# Mutating a nanobody against a SiaC family protein

The target is a SiaC family regulatory phosphoprotein domain-containing protein from Bacteroidota, possibly a single domain of it. The site is a largely helical surface where hydrophobic side chains lie among charged ones, mostly acidic. The binder is a 116-residue nanobody (VHH). Every structure and binding outcome here is computed rather than measured.

Target sequence: MSIEQTDTIDIITISPEGELVLTISDHLSWEEDEHLSLLEDKINTYLEFLEGEQLLEEYPAAKEHPLVINVALQFEPPEQAIHFLTQAMKVITDAGIGFHWRVVSDQ

Starting nanobody: QVQLVESGGGLVQPRGSLRLSCAASGFTSRIILMSWYRQAPGKEREMVSTIIVRSGGTNYSDSVKGRFTISRDNAKNTVYLHMNSLKPEDTAVYYCNAETLRDDPWGQGTQVTVSS

Predicted complex (target, then binder):
Amino acid sequence: MSIEQTDTIDIITISPEGELVLTISDHLSWEEDEHLSLLEDKINTYLEFLEGEQLLEEYPAAKEHPLVINVALQFEPPEQAIHFLTQAMKVITDAGIGFHWRVVSDQ
Amino acid sequence: QVQLVESGGGLVQPRGSLRLSCAASGFTSRIILMSWYRQAPGKEREMVSTIIVRSGGTNYSDSVKGRFTISRDNAKNTVYLHMNSLKPEDTAVYYCNAETLRDDPWGQGTQVTVSS
């Protein structure tokens, strides 16, 4: 499953606003004990890719575009997950990278 | 899980220079960015400078631009604040901060005093 493969980038797109958007595909139920730990590992992989030297080698357009991480959740996050996502958004935006999440209902 | 220890503060004359150090220990691979803040007597704590650990990208408050430089030694997990052209208004306790996906630990602070 995409989130369970914590060492990969699931989806890379260019938004209508011209942002380079890296999307995490998160299909896990929040009843899974390991869900937040896997999501944390996945986000760290994305940050390493976006802050590393290889980004411009693989995606030269990133030089000219704002960078965004998007988390596509299948299930509504409980309060604990919202606290994690809120802290993640704070630190990632402080590092100059956009961050948001949304629940994708047509799965 | 991450501990921060500042050092290098002291008494310095105006237009002098000083280097602060912040040594990080524990789970340092989780640190996304490190910052220097300061708090003068009777004032709120304010950001001085920030460095993004992996990219080396830096940012400075307007009050210190051109005088202060933040840097990081990756091998030592240590962040420095090189302060030049010091002024009495730079007198404050300087705090190191780290940010991770889970928390924002702080050091205990180091005093910098610029006297005439």

Numbering runs sequentially along each chain, not by an antibody scheme. All three of the nanobody's binding loops meet the target at the start. In CDR1, Ile32 rests against target Leu47 and Val91. In CDR2, Arg54 forms a salt bridge with target Glu51. In CDR3, Leu101 sits among target Glu40, Ile43, Ala88 and Ile92.

## 1. E99R

For the E99R mutant, binding is predicted to be better than for the starting design. In CDR3, Glu99 forms a salt bridge with target Lys90 but also lies near the negative charge of target Asp94. Arginine pairs with Asp94 instead and keeps the contact with target Val91.

Turning a repulsion into an attraction probably outweighs losing the old bridge and the loop's hydrogen bonds to target Gln87. E99R is carried forward as the running best.

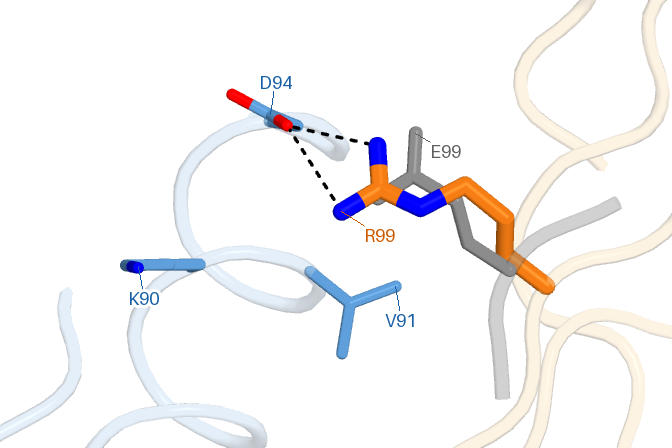
E99R, with the old side chain in gray, the new one in orange, and target Lys90, Val91 and Asp94 in blue. Throughout, dashed lines are the polar contacts of just the one model drawn; the text follows the consensus of the predictions, so the two can differ.

## 2. I32W + V53H

With I32W + V53H in place, predicted binding falls sharply. In CDR1, Trp32 keeps isoleucine's contacts and also reaches target Glu51. In CDR2, Val53 only grazes that glutamate, and histidine finds no stable partner.

Binder Leu33 loses target Ala95, and binder Leu101 loses target Ile92. The bulky tryptophan may be lifting these residues away, though histidine could share the blame. Neither mutation is kept.

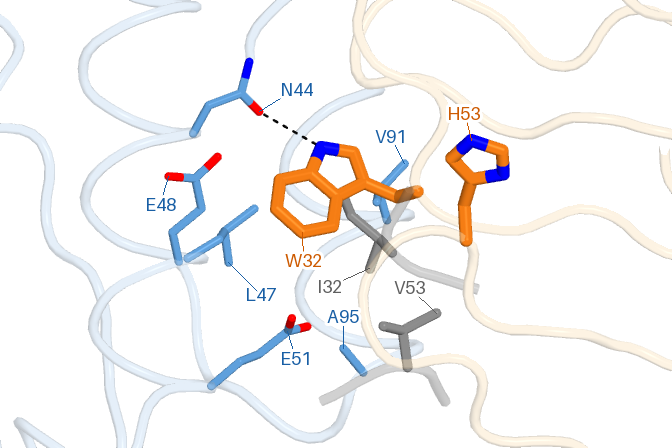
I32W + V53H beside target Leu47, Glu51, Val91 and Ala95.

## 3. R30F

Next comes R30F, which diminishes modelled binding. Arg30 in CDR1 forms a salt bridge with target Asp41 and touches Asn44. Phenylalanine gives up the bridge and spreads over target Asn44, Leu47, Glu48 and Glu51, while the binder's framework Arg72 gains a bridge to Glu51.

In this setting, the broader coverage apparently fails to repay the lost charge pair and a lost contact between binder Arg102 and target Phe84. E99R alone remains the running best.

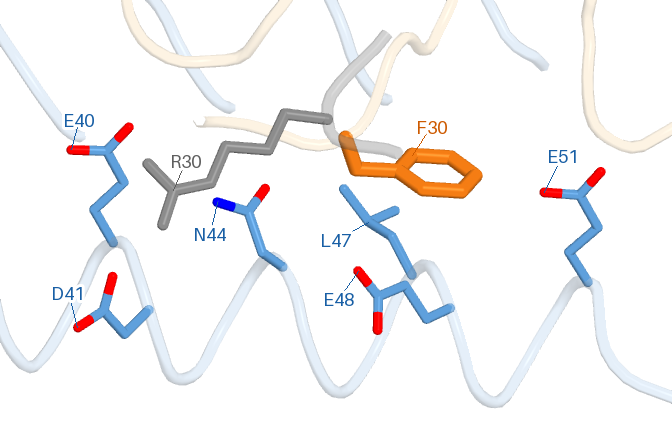
R30F with target Asp41, Asn44, Leu47, Glu48 and Glu51.

## 4. R30F + R54I

The R30F + R54I mutant is predicted to bind better than the running best. Phe30 again covers target Leu47, Glu48 and Glu51, now with a backbone hydrogen bond to Asn44. In CDR2, Ile54 keeps arginine's contacts with target Leu50, Glu51 and Ile97 and adds Leu47. Binder Ser29 also gains hydrogen bonds to target Glu40 and Asn44.

Since R30F alone is a setback, R54I makes the difference, at least alongside Phe30. A branched hydrocarbon plausibly suits this leucine and isoleucine patch better than a long, charged side chain. Both mutations join E99R in the running best.

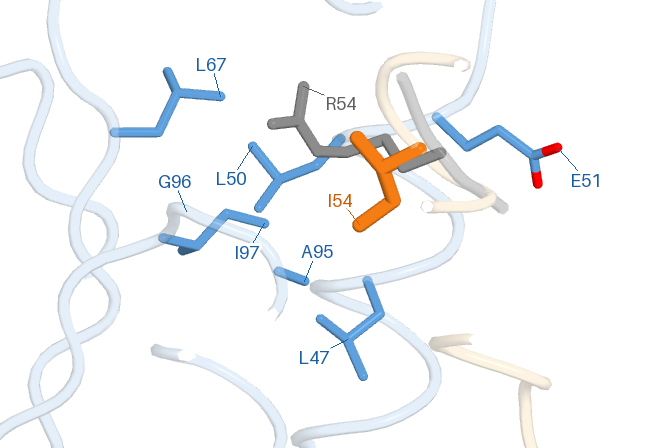
R54I among target Leu47, Leu50, Glu51 and Ile97.

## 5. F30R + I52T

With F30R + I52T, computed binding drops steeply. The restored Arg30 touches target Asn44 and forms a salt bridge with Glu48, but lacks the ring's reach to Leu47 and Glu51. In CDR2, Ile52 rests on target Ala95, which threonine only brushes.

Binder Ile54 and Leu101 also lose target Leu50 and Leu47, respectively. Thinner hydrophobic contact is a likely cause, although the two mutations cannot be separated. Both are dropped.

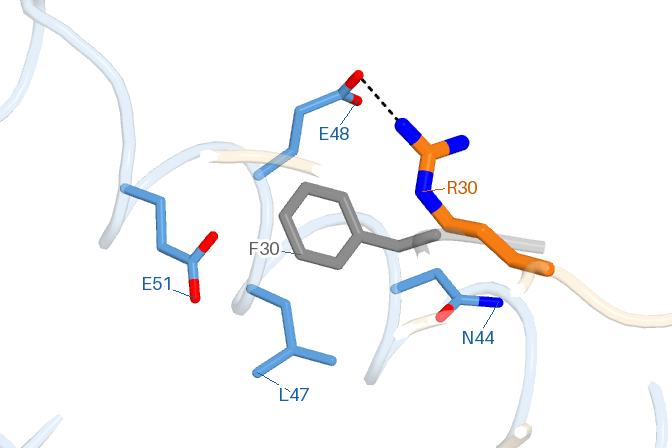
F30R beside target Asn44, Leu47, Glu48 and Glu51.

## 6. F30L + L101V

Here the mutations are F30L + L101V, and they weaken predicted binding. Leu30 stays against target Asn44, Leu47 and Glu48 but loses Glu51 and the backbone hydrogen bond. In CDR3, Val101 gains target Phe84 while giving up Ile43 and Leu47.

Both replacements are still hydrophobic, so their shorter reach may be the problem. The running best is unchanged.

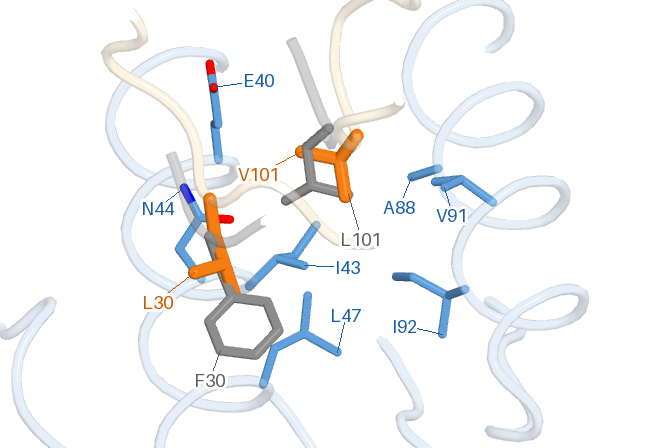
F30L + L101V with target Ile43, Asn44, Leu47, Ala88 and Ile92.

## 7. I54R + R99Q

For the I54R + R99Q mutant, the modelled interface is far worse. Arg54 retains target Leu50, Glu51 and Ile97 but loses Leu47. Neutral Gln99 cannot form the salt bridge with target Asp94 and scarcely reaches Val91. Binder Phe30 also loses its hydrogen bond to target Asn44.

The pair undoes two earlier gains, and both reversals probably contribute. Neither is kept.

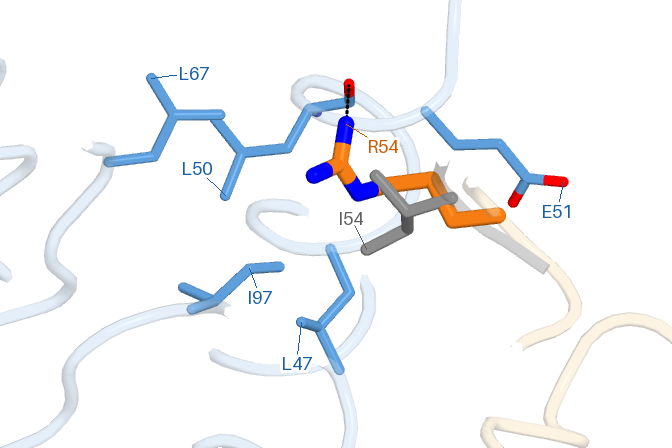
I54R among target Leu47, Leu50, Glu51, Leu67 and Ile97.

## 8. I54K

With I54K in place, expected binding falls a long way. Lysine touches only target Glu51, abandoning isoleucine's contacts with Leu47, Leu50 and Ile97. Binder Arg72 loses its salt bridge to Glu51 as well.

A positive charge near a glutamate looks attractive on paper, but this single mutation suggests that position 54 matters more for covering the hydrophobic patch. Ile54 stays.

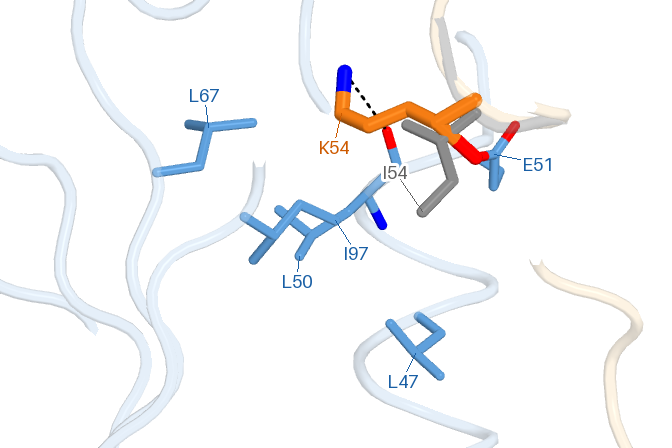
I54K beside target Leu47, Leu50, Glu51, Leu67 and Ile97.

## 9. L33W + R99N

The next mutant carries L33W + R99N, which greatly diminishes predicted binding. In CDR1, Leu33 touches target Ala95, and tryptophan extends that footprint to Val91 and Asp94. Those are the residues binder Arg99 engages, and the short Asn99 makes no lasting contact at all.

A large ring over the same area seems a poor substitute for the salt bridge, though it might also do harm of its own. The pair is discarded.

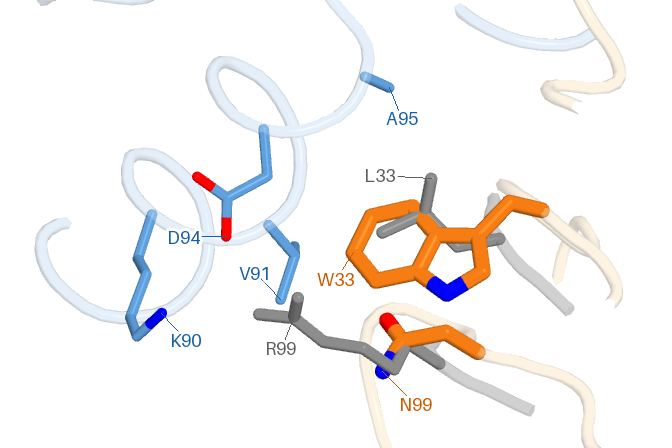
L33W + R99N with target Lys90, Val91, Asp94 and Ala95.

## 10. S29Y + I32L

The S29Y + I32L mutant is predicted to bind about as well as the running best. In CDR1, Ser29 hydrogen-bonds to target Glu40 and Asn44, whereas tyrosine bonds to Glu40 and Asp41 and leans on Asn44. Leu32 keeps target Leu47 and Val91 and adds Ala95.

Meanwhile, binder Ile54 loses target Leu47 and binder Leu101 loses target Glu40, so gains and losses may cancel. Neither mutation is carried forward.

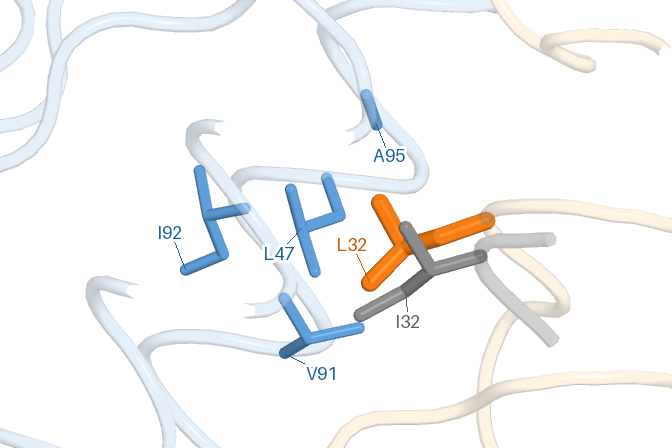
I32L among target Leu47, Val91, Ile92 and Ala95.

## 11. I54V

With I54V, computed binding stays roughly level. Valine, one carbon smaller, holds on to target Leu50 and Ile97 while letting go of Leu47 and Glu51.

Set beside the lysine result, this suggests that nonpolar contact with Leu50 and Ile97 is the main job of binder position 54. The running best keeps isoleucine.

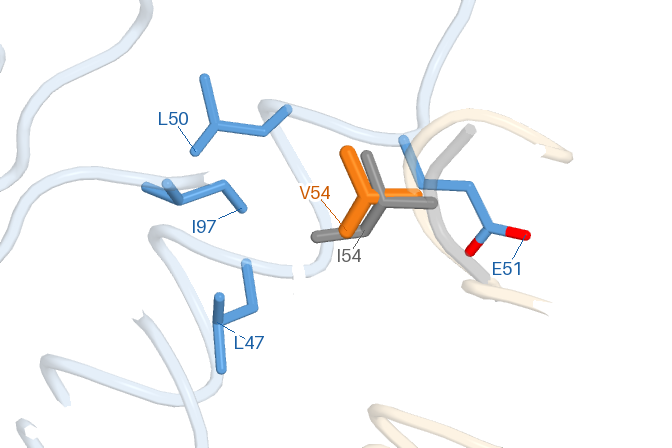
I54V with target Leu47, Leu50, Glu51 and Ile97.

## 12. I52Y

Here the mutation is I52Y, and modelled binding is much reduced. Tyrosine touches target Ala95, just as isoleucine does. Around it, binder Leu33 loses Ala95 and binder Ser29 loses its hydrogen bond to target Asn44, although binder Val53 gains Glu51.

The direct contacts do not explain so large a drop. The ring may be too big for the space, forcing the loops to shift. It is not kept.

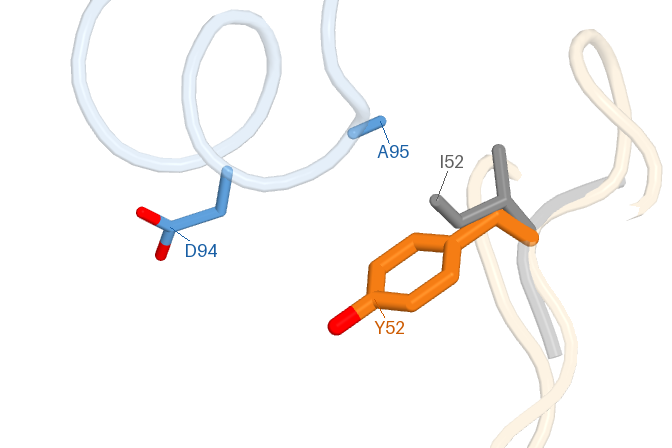
I52Y beside target Asp94 and Ala95.

## 13. F30L

For the F30L mutant, predicted binding is worse. Leucine keeps target Leu47 and Glu48 but loses Glu51 and the backbone hydrogen bond to Asn44. Binder Ile54 also slips off target Leu47 and Leu50, hinting that the ring helps seat CDR2.

F30L alone is thus enough for a setback like that of F30L + L101V, which leaves the effect of L101V uncertain. Phe30 stays.

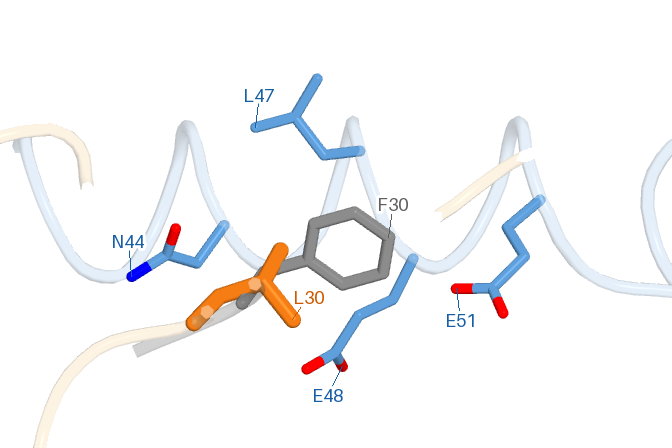
F30L with target Asn44, Leu47, Glu48 and Glu51.

## 14. R99L + L101G

With R99L + L101G in place, predicted binding plunges. No reliable arrangement of the complex emerges, so new contacts cannot be assigned.

Chemically, Leu99 lacks the charge that pairs with target Asp94, and Gly101 removes the side chain that reaches target Glu40, Ile43, Leu47, Ala88 and Ile92. Losing both anchors may leave CDR3 unable to hold its place. The running best stands.

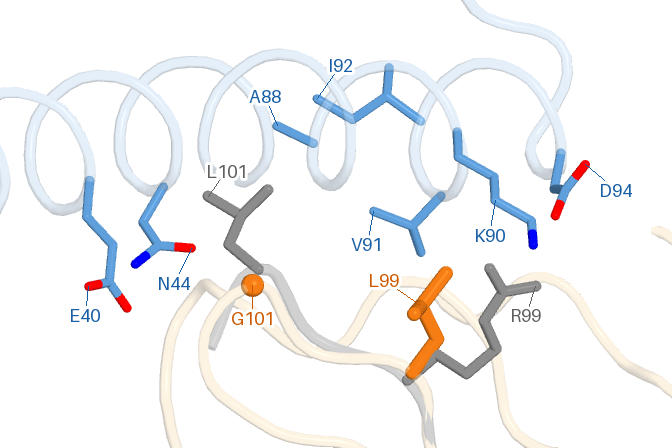
R99L + L101G laid onto the earlier design's pose, with target Glu40, Ala88, Val91, Ile92 and Asp94.

## 15. F30M

Next is F30M, which lowers expected binding. Methionine reaches target Leu47, Glu48 and Glu51 as phenylalanine does, but the backbone hydrogen bond to Asn44 is missing.

Touching the same residues does not guarantee the same fit. A flat, rigid ring may lie against this helix and position the binder's backbone better than a flexible chain. Phe30 is retained.

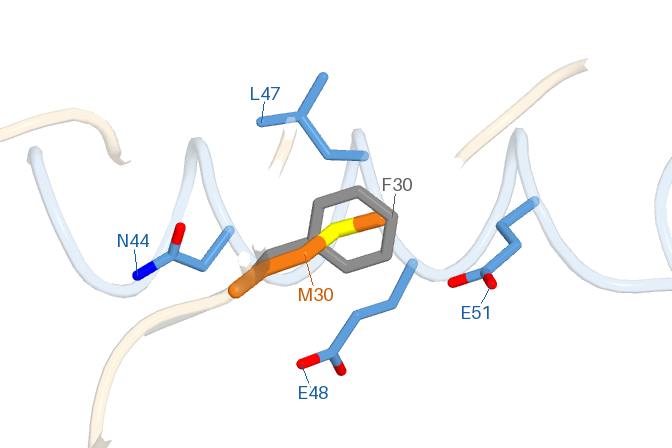
F30M beside target Asn44, Leu47, Glu48 and Glu51.

## 16. F30N + I54S

The F30N + I54S mutant is computed to bind far worse. Asn30 contacts only target Glu48, to which it hydrogen-bonds, and Ser54 touches only target Glu51.

Neither small polar residue covers target Leu47, Leu50 or Ile97, and binder Leu101 loses Leu47 too. The new hydrogen bond, which must compete with water, is probably poor compensation. Both mutations are dropped.

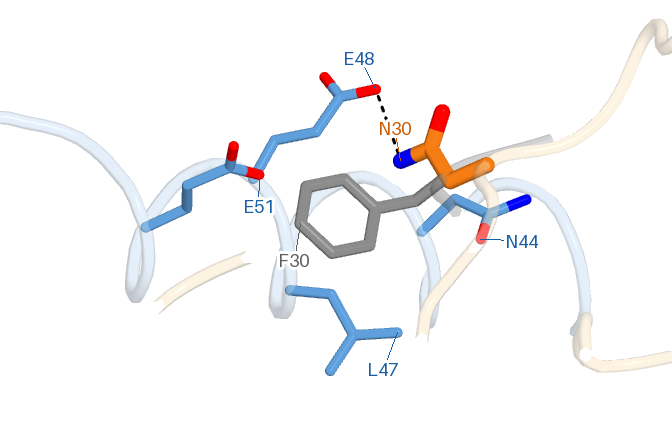
F30N with target Asn44, Leu47, Glu48 and Glu51.

## 17. I52A + S55R

With I52A + S55R, predicted binding rises. Ala52 still touches target Ala95 despite its smaller size. Further along CDR2, Ser55 has no consistent partner, but arginine reaches out to hydrogen-bond with the backbone of target Ala62 and His65 and lies against Leu67.

Arginine's length and hydrogen-bond donors suit exposed backbone carbonyls, making this new foothold a plausible source of the gain. Alanine may also help the loop settle, and neither mutation is tested alone. Both enter the running best.

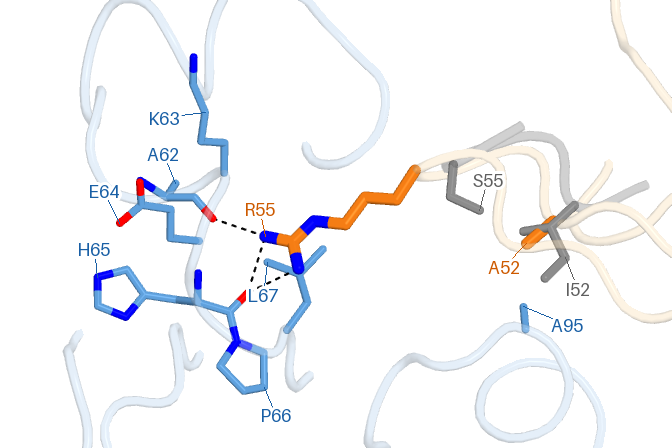
I52A + S55R with target Ala62, His65, Leu67 and Ala95.

## 18. F30L + R99Y

Here the mutations are F30L + R99Y, and they sharply diminish modelled binding. This time Leu30 keeps phenylalanine's partners, including the hydrogen bond to target Asn44. Tyr99 stays against target Val91 and removes a positive charge from near Lys90, but forfeits the salt bridge with Asp94. Binder Arg72 also loses its bridge to target Glu51.

Binder Arg102 gains a bridge to target Asp41, apparently not enough to compensate. F30L alone costs less in an earlier background, which points to R99Y as an added burden without proving it. Neither is kept.

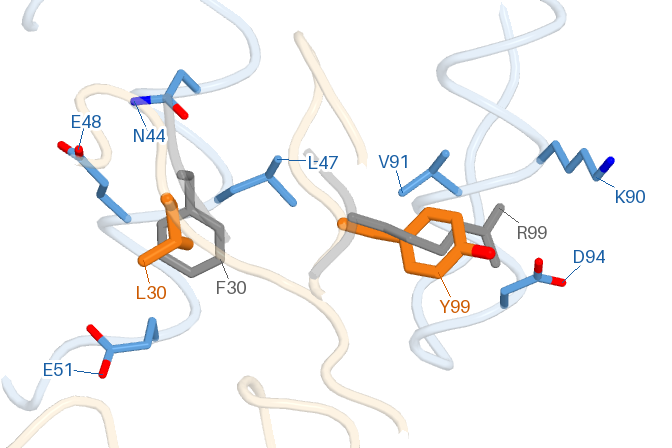
F30L + R99Y with target Asn44, Leu47, Glu51, Lys90, Val91 and Asp94.

## The resulting design

The best design overall is mutant 17, which carries R30F + I52A + R54I + S55R + E99R relative to the start. It is predicted to bind far better than the starting nanobody, and its interface is modelled with confidence.

Final nanobody: QVQLVESGGGLVQPRGSLRLSCAASGFTSFIILMSWYRQAPGKEREMVSTIAVIRGGTNYSDSVKGRFTISRDNAKNTVYLHMNSLKPEDTAVYYCNARTLRDDPWGQGTQVTVSS

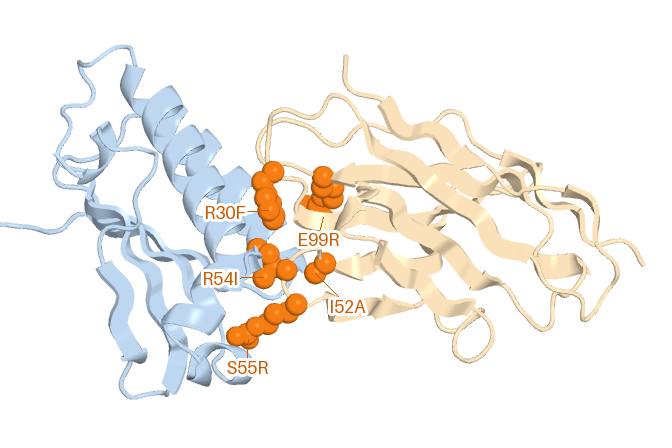
The whole final complex, with the target in pale blue, the binder in pale orange and the side chains that differ from the start as orange spheres.

## What this target wants from a binder

The predictions favor hydrophobic cover over target Leu47, Leu50 and Ile97. That means isoleucine or valine at binder position 54 and, alongside Ile54, phenylalanine at 30 in preference to leucine or methionine. Context matters, because Phe30 does worse than arginine while position 54 is still arginine. Binder Ile32 and Leu101 extend the nonpolar contact toward target Val91 and Ala88, though no single mutation isolates their value.

Around that center, the models favor well-placed arginines. Binder Arg99 pairs with target Asp94 and has the clearest support. Arg55, introduced together with the small Ala52, reaches the target backbone at Ala62 and His65. Binder Arg72 and Arg102 pair with target Glu51 and Glu40.

The predictions disfavor charged residues at binder position 54 and a bulky tyrosine at 52. Paired mutations also fare badly when they remove Arg99, put tryptophan at 32 or 33, or place small polar residues at 30 and 54. Overall, they favor a binder that meets the nonpolar patch with snug hydrophobic side chains and saves its positive charges for the acids and exposed backbone around it.